Mutating a nanobody against a CdiI immunity protein

The target was a CdiI immunity protein domain-containing protein from Actinomycetes, possibly a single domain of it.

Target sequence: MHTQITYLASSYFHQDYDLEADSPLGVVELFRESEEPATAQALAAEITTLLASPDATEDRLAEIWLDEAQAAYDPRRDGVSVRDWLSQVAGALS

Starting nanobody, numbered sequentially along the chain: EVQLQASGGGFVQPGGSLRLSCAASGSITSFPSVGWFRQAPGKEREFVSAIFVRKSGRSYYADSVKGRFTISRDNSKNTVYLQMNSLRAEDTATYYCAPRGASRYGYSSEYWGQGTQVTVSS

Computed backbone of the complex, before any changes:
Amino acid sequence: MHTQITYLASSYFHQDYDLEADSPLGVVELFRESEEPATAQALAAEITTLLASPDATEDRLAEIWLDEAQAAYDPRRDGVSVRDWLSQVAGALS
Amino acid sequence: EVQLQASGGGFVQPGGSLRLSCAASGSITSFPSVGWFRQAPGKEREFVSAIFVRKSGRSYYADSVKGRFTISRDNSKNTVYLQMNSLRAEDTATYYCAPRGASRYGYSSEYWGQGTQVTVSS
């Protein structure tokens, strides 16, 4: 379904993500450092497509990131919407 | 499917050393990183150490093991190692290795396999 978003969430935003970086965007930097550029481009494109969808409500994005992809990081606890978080991720991969 | 198998546990006196091995059934770089975890009786499974096995090679440690444990990789042998020095009684646990991409399975599921027992006692 959301293959690249799920990969980021499960492989990098796991239960111990905060031991590996000082910030959530720092975890995205670990992704960029560890993965091939084509993988980062695919993730950014998947996010861009998702955010452009008419169905991409905040509730649907939270379901994708937290429930389906099972990320251990919830950006809303930092006062950041899931939409804004995903936009930040895509921006960091550009 | 690439599987990880932990081995090298044993009985050791306090202050002793052990080296654990985590052997992959195929390419270790099928995962971005590999972690070591441990579970003592009556406790939840906890993170011990991890290493990125692809490009970065960075490694990470729980505070309780920093300075005593060293994680390393040998990609040509598709193996990750955990060198455990200055062992203490509180290090007694079953040790597991798992890909970080399966970390949610490692905390809440039986996908971790059997693990390897480390017992530190006088």
């Amino acid at each position: 379904m959301h293959t690249q978003i799920t990969y980021l969430a499960s492989s990098y935003f796991h239960q111990d993500y905060d031991l590996e970086a000082d910030s959530p965007l720092g975890v995205v930097e670990l992704f960029r450092e560890s993965e091939e550029p084509a993988t980062a481009q695919a993730l950014a494109a998947e996010i861009t497509t998702l955010l452009a969808s008419p169905d991409a409500t905040e509730d649907r994005l939270a379901e994708i990131w937290l429930d389906e992809a099972q990320a251990a990081y919830d950006p809303r606890r930092d006062g950041v919407s899931v939409r804004d978080w995903l936009s930040q991720v895509a921006g960091a991969l550009s | 499917e690439v599987q990880l198998q932990a081995s090298g546990g044993g009985f050791v006196q306090p202050g002793g050393s052990l080296r654990l091995s985590c052997a992959a059934s195929g390419s270790i770089t099928s995962f971005p990183s590999v972690g070591w975890f441990r579970q003592a009786p009556g406790k939840e499974r906890e993170f011990v150490s991890a290493i990125f096995v692809r490009k970065s090679g960075r490694s990470y440690y729980a505070d309780s093991v920093k300075g005593r444990f060293t994680i390393s990789r040998d990609n040509s042998k598709n193996t990750v190692y955990l060198q455990m020095n200055s062992l203490r009684a509180e290090d007694t646990a079953t040790y597991y290795c798992a890909p970080r991409g399966a970390s949610r399975y490692g905390y809440s599921s039986e996908y971790w396999g059997q693990g390897t027992q480390v017992t530190v006692s006088s």

Every structure described here, and every gain, loss or lack of change, was computed rather than measured.

The first step introduced p.Phe52Asn into CDR2 of the starting nanobody, which served as the initial template, and predicted affinity fell. Phe52 had packed against the target's Tyr12, Glu20 and Leu30. With asparagine, the binder could not be placed reliably on the target. A small polar amide probably could not cover the tyrosine and leucine surfaces as the ring had, and the mutation was discarded.

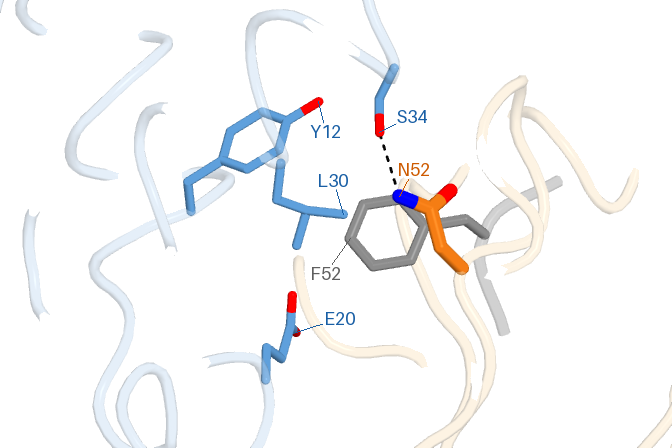
The p.Phe52Asn mutation near target Tyr12, Glu20, Leu30 and Ser34, with the old side chain in gray, the new one in orange and target residues in blue. Each close-up shows one of several predicted models, with close polar atoms joined by dashes; some don't hold up in repeat predictions, and the text doesn't count them.

The next step, p.Phe52His, left predicted affinity essentially unchanged. Histidine still lay against the target's Tyr12 and Leu30, although it no longer packed on Glu20, and Arg104 in the binder's CDR3 lost its hydrogen bond and packing with target Gln70. A flat aromatic ring, even a smaller and more polar one, seemed sufficient for this patch. The template kept its phenylalanine.

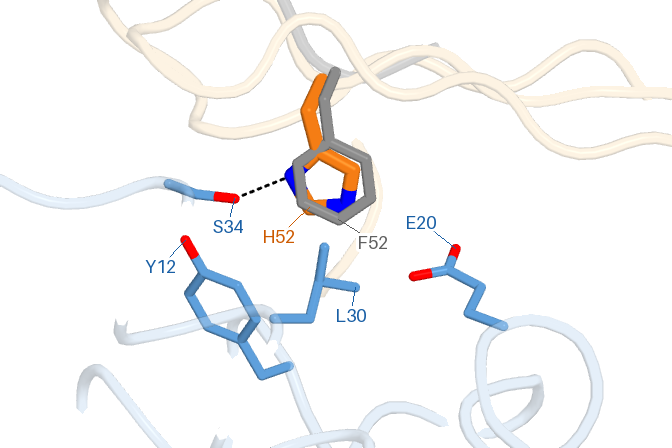
The p.Phe52His mutation with target Tyr12, Glu20, Leu30 and Ser34.

Predicted affinity fell when p.Gly101Phe and p.Tyr107Phe were made together in CDR3. In the template, Gly101 only grazed the target's Ser10 and Ser11, while Tyr107 packed against target Gln15. The variant had no dependable binding pose. A rigid ring in place of glycine may have crowded the loop, or the tyrosine hydroxyl may have been missed, but the effects could not be separated. Neither mutation was kept.

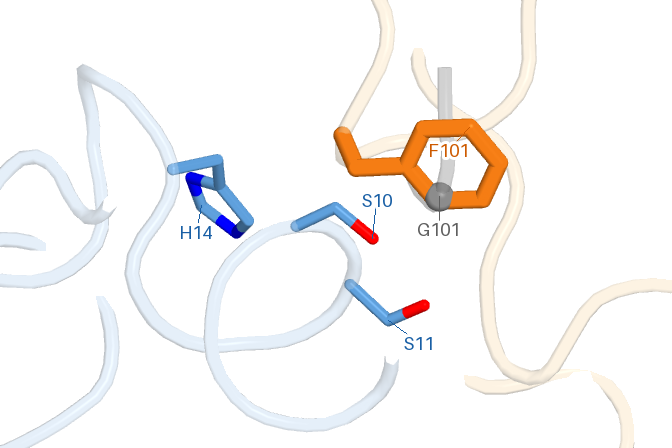
The p.Gly101Phe mutation near target Ser10, Ser11 and His14, with the variant laid onto the earlier design's pose.

With p.Lys55Arg in CDR2, predicted affinity rose. Lysine had merely brushed the target stretch from Glu33 to Glu36, where a helix runs into a loop. Arginine packed against Ser34, Glu35 and Glu36 and formed a hydrogen bond to the backbone of Glu35. The binder's Ser56 also gained packing with target Ser34, although its Arg100 lost a hydrogen bond to target His14. Both lysine and arginine are positive, so the benefit probably came from the broad guanidinium group, which offers more surface and more hydrogen-bond donors. This variant became the template.

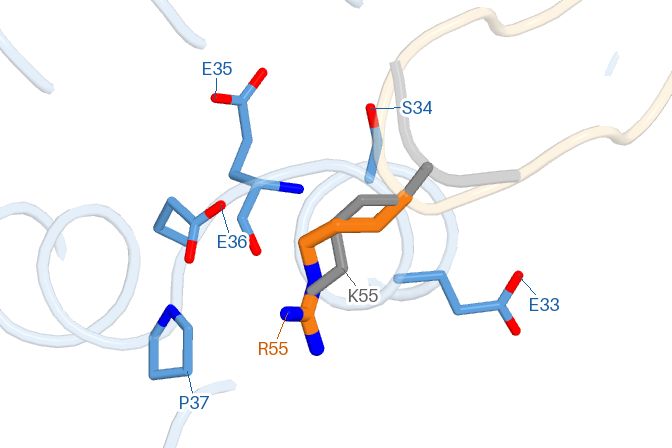
The p.Lys55Arg mutation beside target residues Glu33 through Pro37.

The following step combined p.Arg58Lys in CDR2 with p.Ser103Tyr in CDR3, and predicted affinity fell. Like the arginine, Lys58 packed on the target's Leu30 and formed a salt bridge with Glu33. Tyr103 preserved the serine's hydrogen bond to target Gln15 and added packing against it. The only loss was the contact between binder Ser56 and target Ser34, so the contacts did little to explain the decline. The pair was dropped.

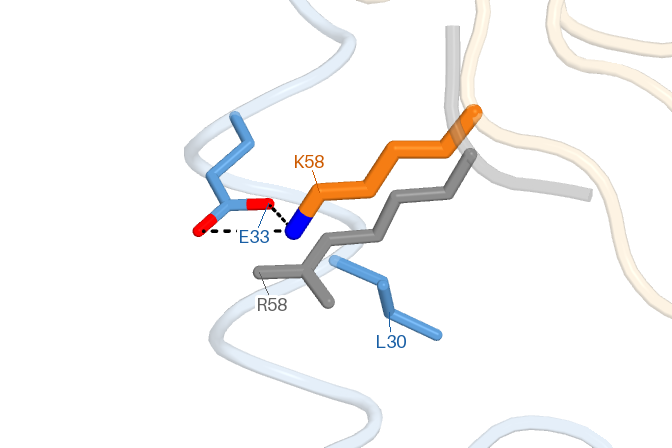
The p.Arg58Lys mutation with target Leu30 and Glu33.

Making p.Arg104Asn in CDR3 had no appreciable effect on predicted affinity. In the current template, Arg104 rested against the target's Ser10, whereas asparagine made no consistent contact with the target. The arginine's packing and charge therefore appeared to contribute little. With nothing gained, the template stayed as it was.

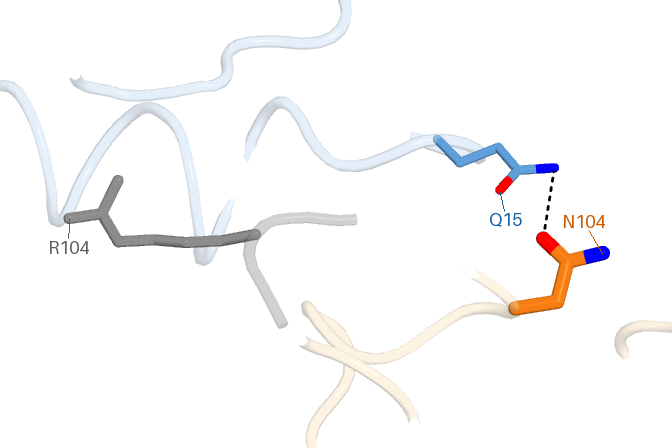
The p.Arg104Asn mutation near target Gln15, with the old binder laid onto the new pose.

A sharp fall in predicted affinity followed the pairing of p.Arg58Gln with p.Tyr107Thr. The binder's Arg58 had packed on target Leu30 and paired with Glu33, and its Tyr107 had lain against target Gln15. No reliable pose remained after the mutations. Glutamine cannot form a salt bridge, and threonine has much less reach and surface than tyrosine, so either could have been responsible. Both were rejected.

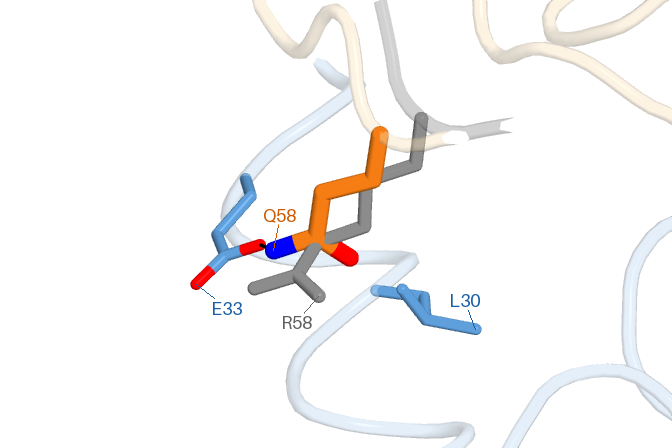
The p.Arg58Gln mutation with target Leu30 and Glu33.

The mutations p.Phe52Tyr and p.Gly101Lys were then made together, and predicted affinity rose sharply. Tyr52 retained the ring's packing against the target's Tyr12, Glu20 and Leu30, gave up a contact with Ser34 and added a hydrogen bond to Glu20. Lys101, like the glycine before it, touched the target only lightly, around Ser10 and His14 and now also Gln15. Elsewhere, binder Ala102 formed a backbone-to-backbone hydrogen bond with target Ser10, binder Arg100 regained its hydrogen bond to target His14, and framework Phe47 packed on target Asp16.

Tyrosine plausibly suited a site with a carboxylate beside nonpolar surface, while lysine may have steadied CDR3 or complemented the acidic target. Neither was tested alone, so the credit belonged to the pair, and both entered the template.

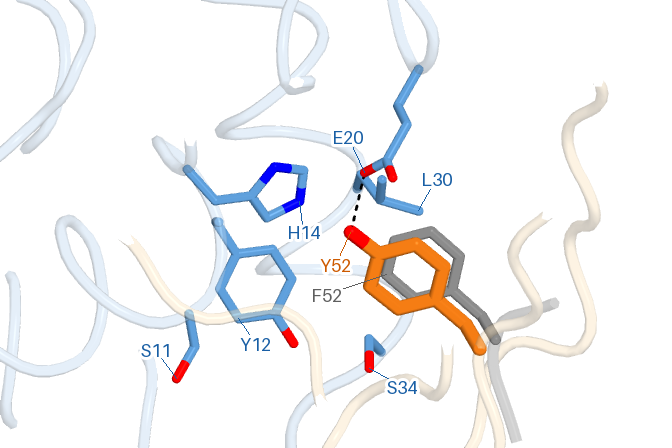
The p.Phe52Tyr mutation among target Ser11, Tyr12, His14, Glu20, Leu30 and Ser34.

On this template, p.Arg58Ser with p.Ser103Ala made predicted affinity fall. Arg58 had packed against the target's Glu33 and formed a salt bridge with it, but the short serine made only a glancing contact with Leu30. Ala103 scarcely met target Gln15, to which Ser103 had made a hydrogen bond through its backbone. Packing was also lost between binder Ser56 and target Glu33, and between binder Ala102 and target His14. Both loops seemed to have loosened their hold, and the pair was set aside.

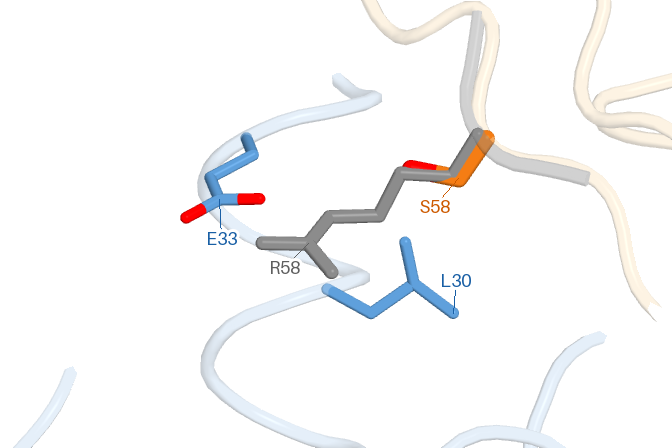
The p.Arg58Ser mutation with target Leu30 and Glu33.

Predicted affinity fell steeply with p.Tyr52Lys. The binder's tyrosine had packed on target Tyr12, Glu20 and Leu30 and hydrogen-bonded to Glu20, whereas the lysine variant could not be positioned with confidence. Although lysine might in principle pair with a nearby glutamate, its flexible chain offers no flat face. Together with the asparagine and histidine results, this suggested that the site needed an aromatic ring. Tyr52 was retained.

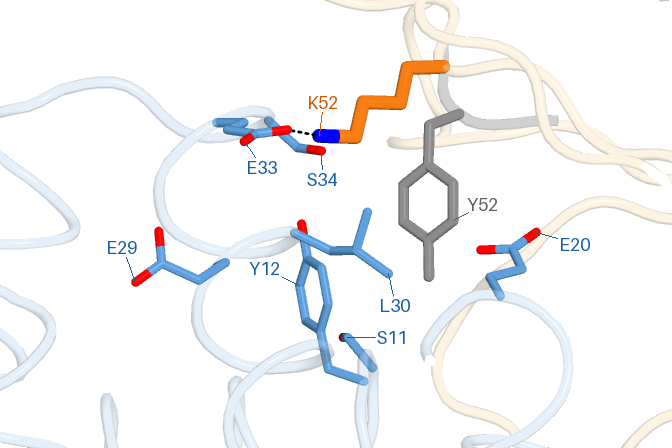
The p.Tyr52Lys mutation with surrounding target residues, including Tyr12, Glu20, Leu30 and Glu33.

The next step joined p.Arg55Asp and p.Arg58Trp in CDR2, and predicted affinity fell markedly. Arg55 had packed along the target's Ser34, Glu35 and Glu36, with hydrogen bonds to the backbone of Ser34 and Glu35, while Arg58 had paired with target Glu33. The variant yielded no trustworthy pose. Aspartate would be expected to repel this run of glutamates, and tryptophan supplies bulk without a complementary charge, though their separate effects were unknown. Both arginines stayed.

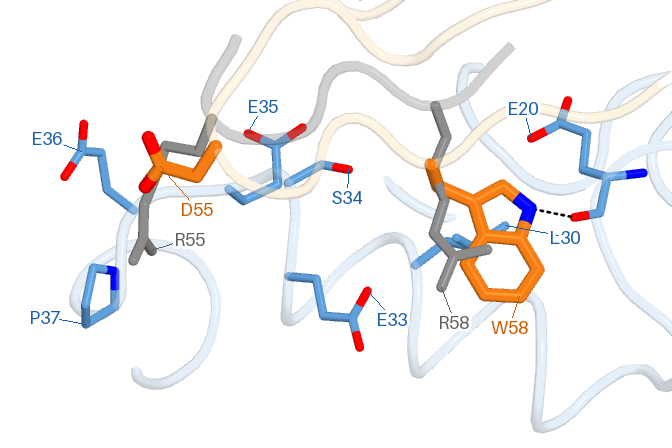
The p.Arg55Asp and p.Arg58Trp mutations near target Glu20, Leu30 and Glu33 through Pro37.

For p.Arg100Lys in CDR3, the result was a large fall in predicted affinity. Lysine kept the arginine's salt bridges to the target's Asp16 and Glu20, still packed on His14 and added packing on Asp16. It lost the hydrogen bond to His14, but that bond had also disappeared with p.Lys55Arg, when predicted affinity rose. The contacts thus did not account for the size of the fall, and preserving the charge was evidently not enough. The mutation was not adopted.

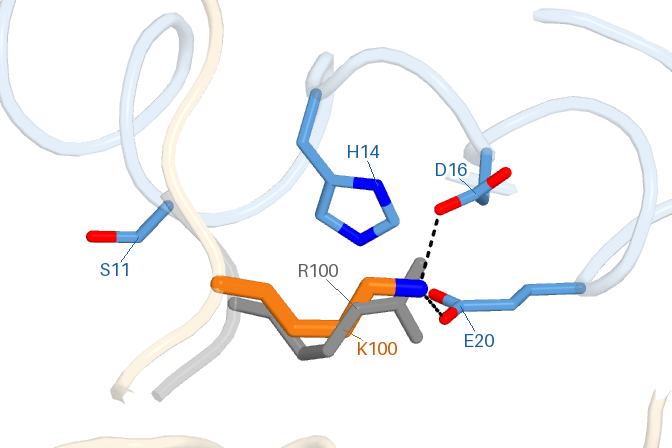
The p.Arg100Lys mutation with target Ser11, His14, Asp16 and Glu20.

At the same position, p.Arg100Pro made predicted affinity rise. Proline gave up the salt bridges to target Asp16 and Glu20 and the hydrogen bond to His14, keeping only the packing on His14. The binder's framework residue Tyr60 now hydrogen-bonded to target His14 and packed against both His14 and Leu19, while losing a hydrogen bond to the backbone of Glu20. Binder Tyr52 also lost its packing on target Glu20, and binder Ser103 its backbone hydrogen bond to target Gln15.

The compact proline may have stiffened CDR3 and left room for Tyr60 to reach the histidine, neither of which a long, flexible lysine would do. Salt bridges also carry a cost in displaced water and can be worth less than they appear. Pro100 joined the template.

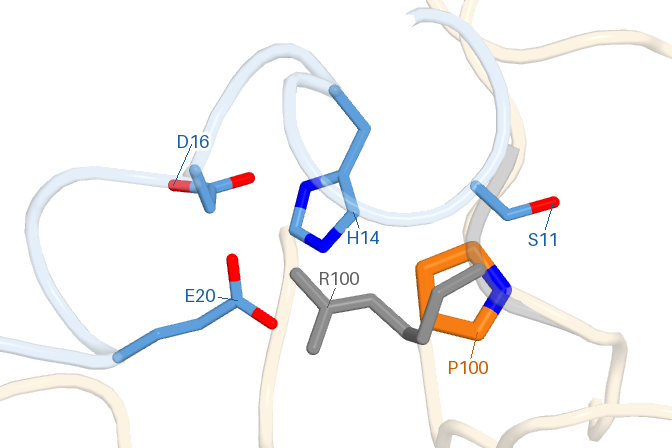
The p.Arg100Pro mutation with target Ser11, His14, Asp16 and Glu20.

When p.Arg58Lys was combined with p.Gly106Ser in CDR3, predicted affinity fell sharply. Lys58 still packed on the target's Leu30 but lacked the salt bridge to Glu33, and binder Ser56 lost its packing on that glutamate. Gly106 had lightly touched target Gln15, whereas serine made no lasting contact, and the adjacent Tyr107 lost its hydrogen bond and packing with target His14. Glycine may have allowed a backbone shape that positioned the tyrosine, although this step did not isolate that effect. Neither mutation was carried forward.

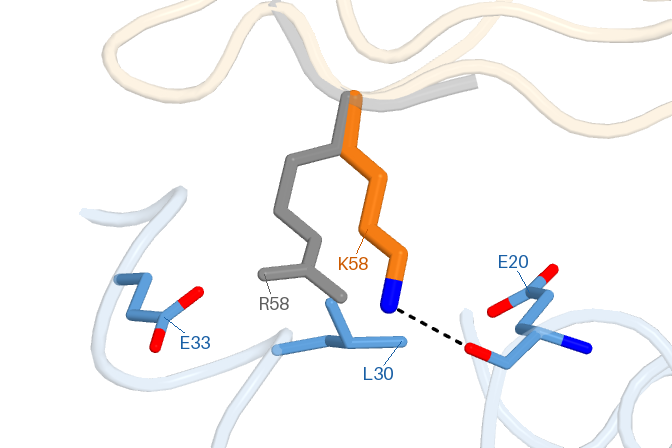
The p.Arg58Lys mutation with target Glu20, Leu30 and Glu33.

Made alone, p.Ser103Tyr produced a steep fall in predicted affinity. Serine had been at the fringe of the target's Gln15 and Gln70, and tyrosine made only faint contact with His14 and Gln15. The whole binder shifted, however. Its Tyr52 regained packing on target Glu20, but its Tyr60 lost both the hydrogen bond and the packing with target His14, and its Ala102 lost the backbone hydrogen bond to target Ser10. The bulky ring apparently disturbed better contacts than it supplied, and the template kept Ser103.

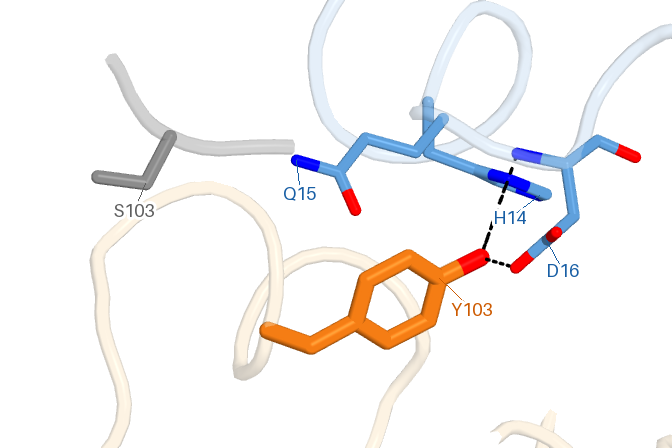
The p.Ser103Tyr mutation near target His14, Gln15 and Asp16, with the old binder laid onto the new pose.

With p.Arg58Lys on its own, predicted affinity fell. Lysine reproduced the packing on target Leu30 and the salt bridge to Glu33, and binder Ser103 recovered its backbone hydrogen bond to target Gln15. However, binder Ser56 no longer packed on target Glu33, nor binder Tyr60 on target His14. Ser56 had lost a contact in the earlier Lys58 variants too, suggesting that arginine helped seat its neighbours as well as supplying charge. Arg58 was kept.

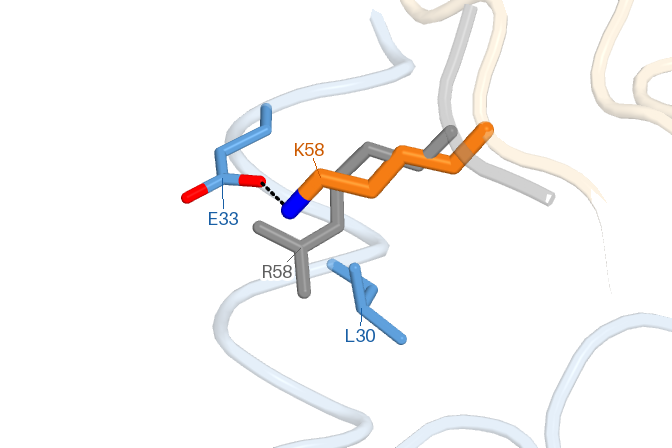
The p.Arg58Lys mutation with target Leu30 and Glu33.

The best design overall was the template carrying p.Phe52Tyr, p.Lys55Arg, p.Arg100Pro and p.Gly101Lys. Its predicted affinity was far above that of the starting nanobody, and its interface was modelled with confidence.

Final sequence: EVQLQASGGGFVQPGGSLRLSCAASGSITSFPSVGWFRQAPGKEREFVSAIYVRRSGRSYYADSVKGRFTISRDNSKNTVYLQMNSLRAEDTATYYCAPPKASRYGYSSEYWGQGTQVTVSS

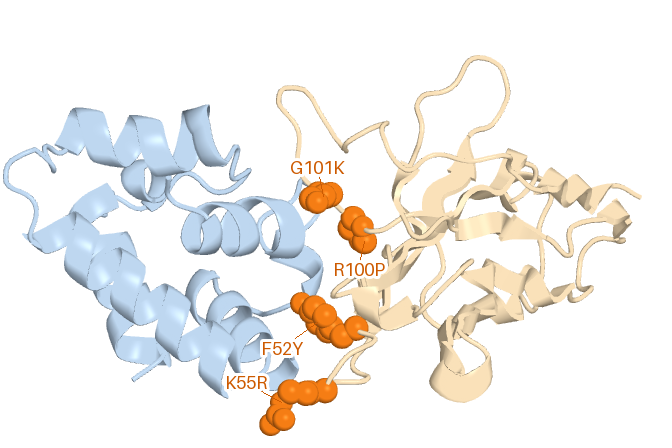
The final complex, with the target in pale blue, the binder in pale orange and the side chains that differ from the start as orange spheres.

Against this target, the predictions favored an aromatic ring at binder position 52, covering the target's Tyr12 and Leu30. Tyrosine, which also hydrogen-bonded to Glu20, did best, in combination with Lys101. Along the target's acidic stretch from Glu33 to Glu36, they favored arginine over lysine at binder positions 55 and 58. Binder Arg54, which bonded to target Tyr7 and Glu35, was never varied.

Around the target loop from His14 to Asp16, the predictions favored close fit over charge pairing, with binder Pro100, Tyr60 and Tyr107 gathered on His14. The binder's Ala102 backbone bonded to target Ser10, and its untested Pro32 and Phe47 packed on target Tyr7 and Tyr12 and on Asp16 and Leu19, respectively. Binder position 104 tolerated asparagine. The choices to avoid, by these predictions, were a non-aromatic residue at 52, lysine at 58 or 100, and a bulky ring at 103. Aspartate at 55, other replacements at 58, phenylalanine at 101 and changes to Gly106 or Tyr107 also warranted caution, though they fared poorly only in pairs and were never tested alone.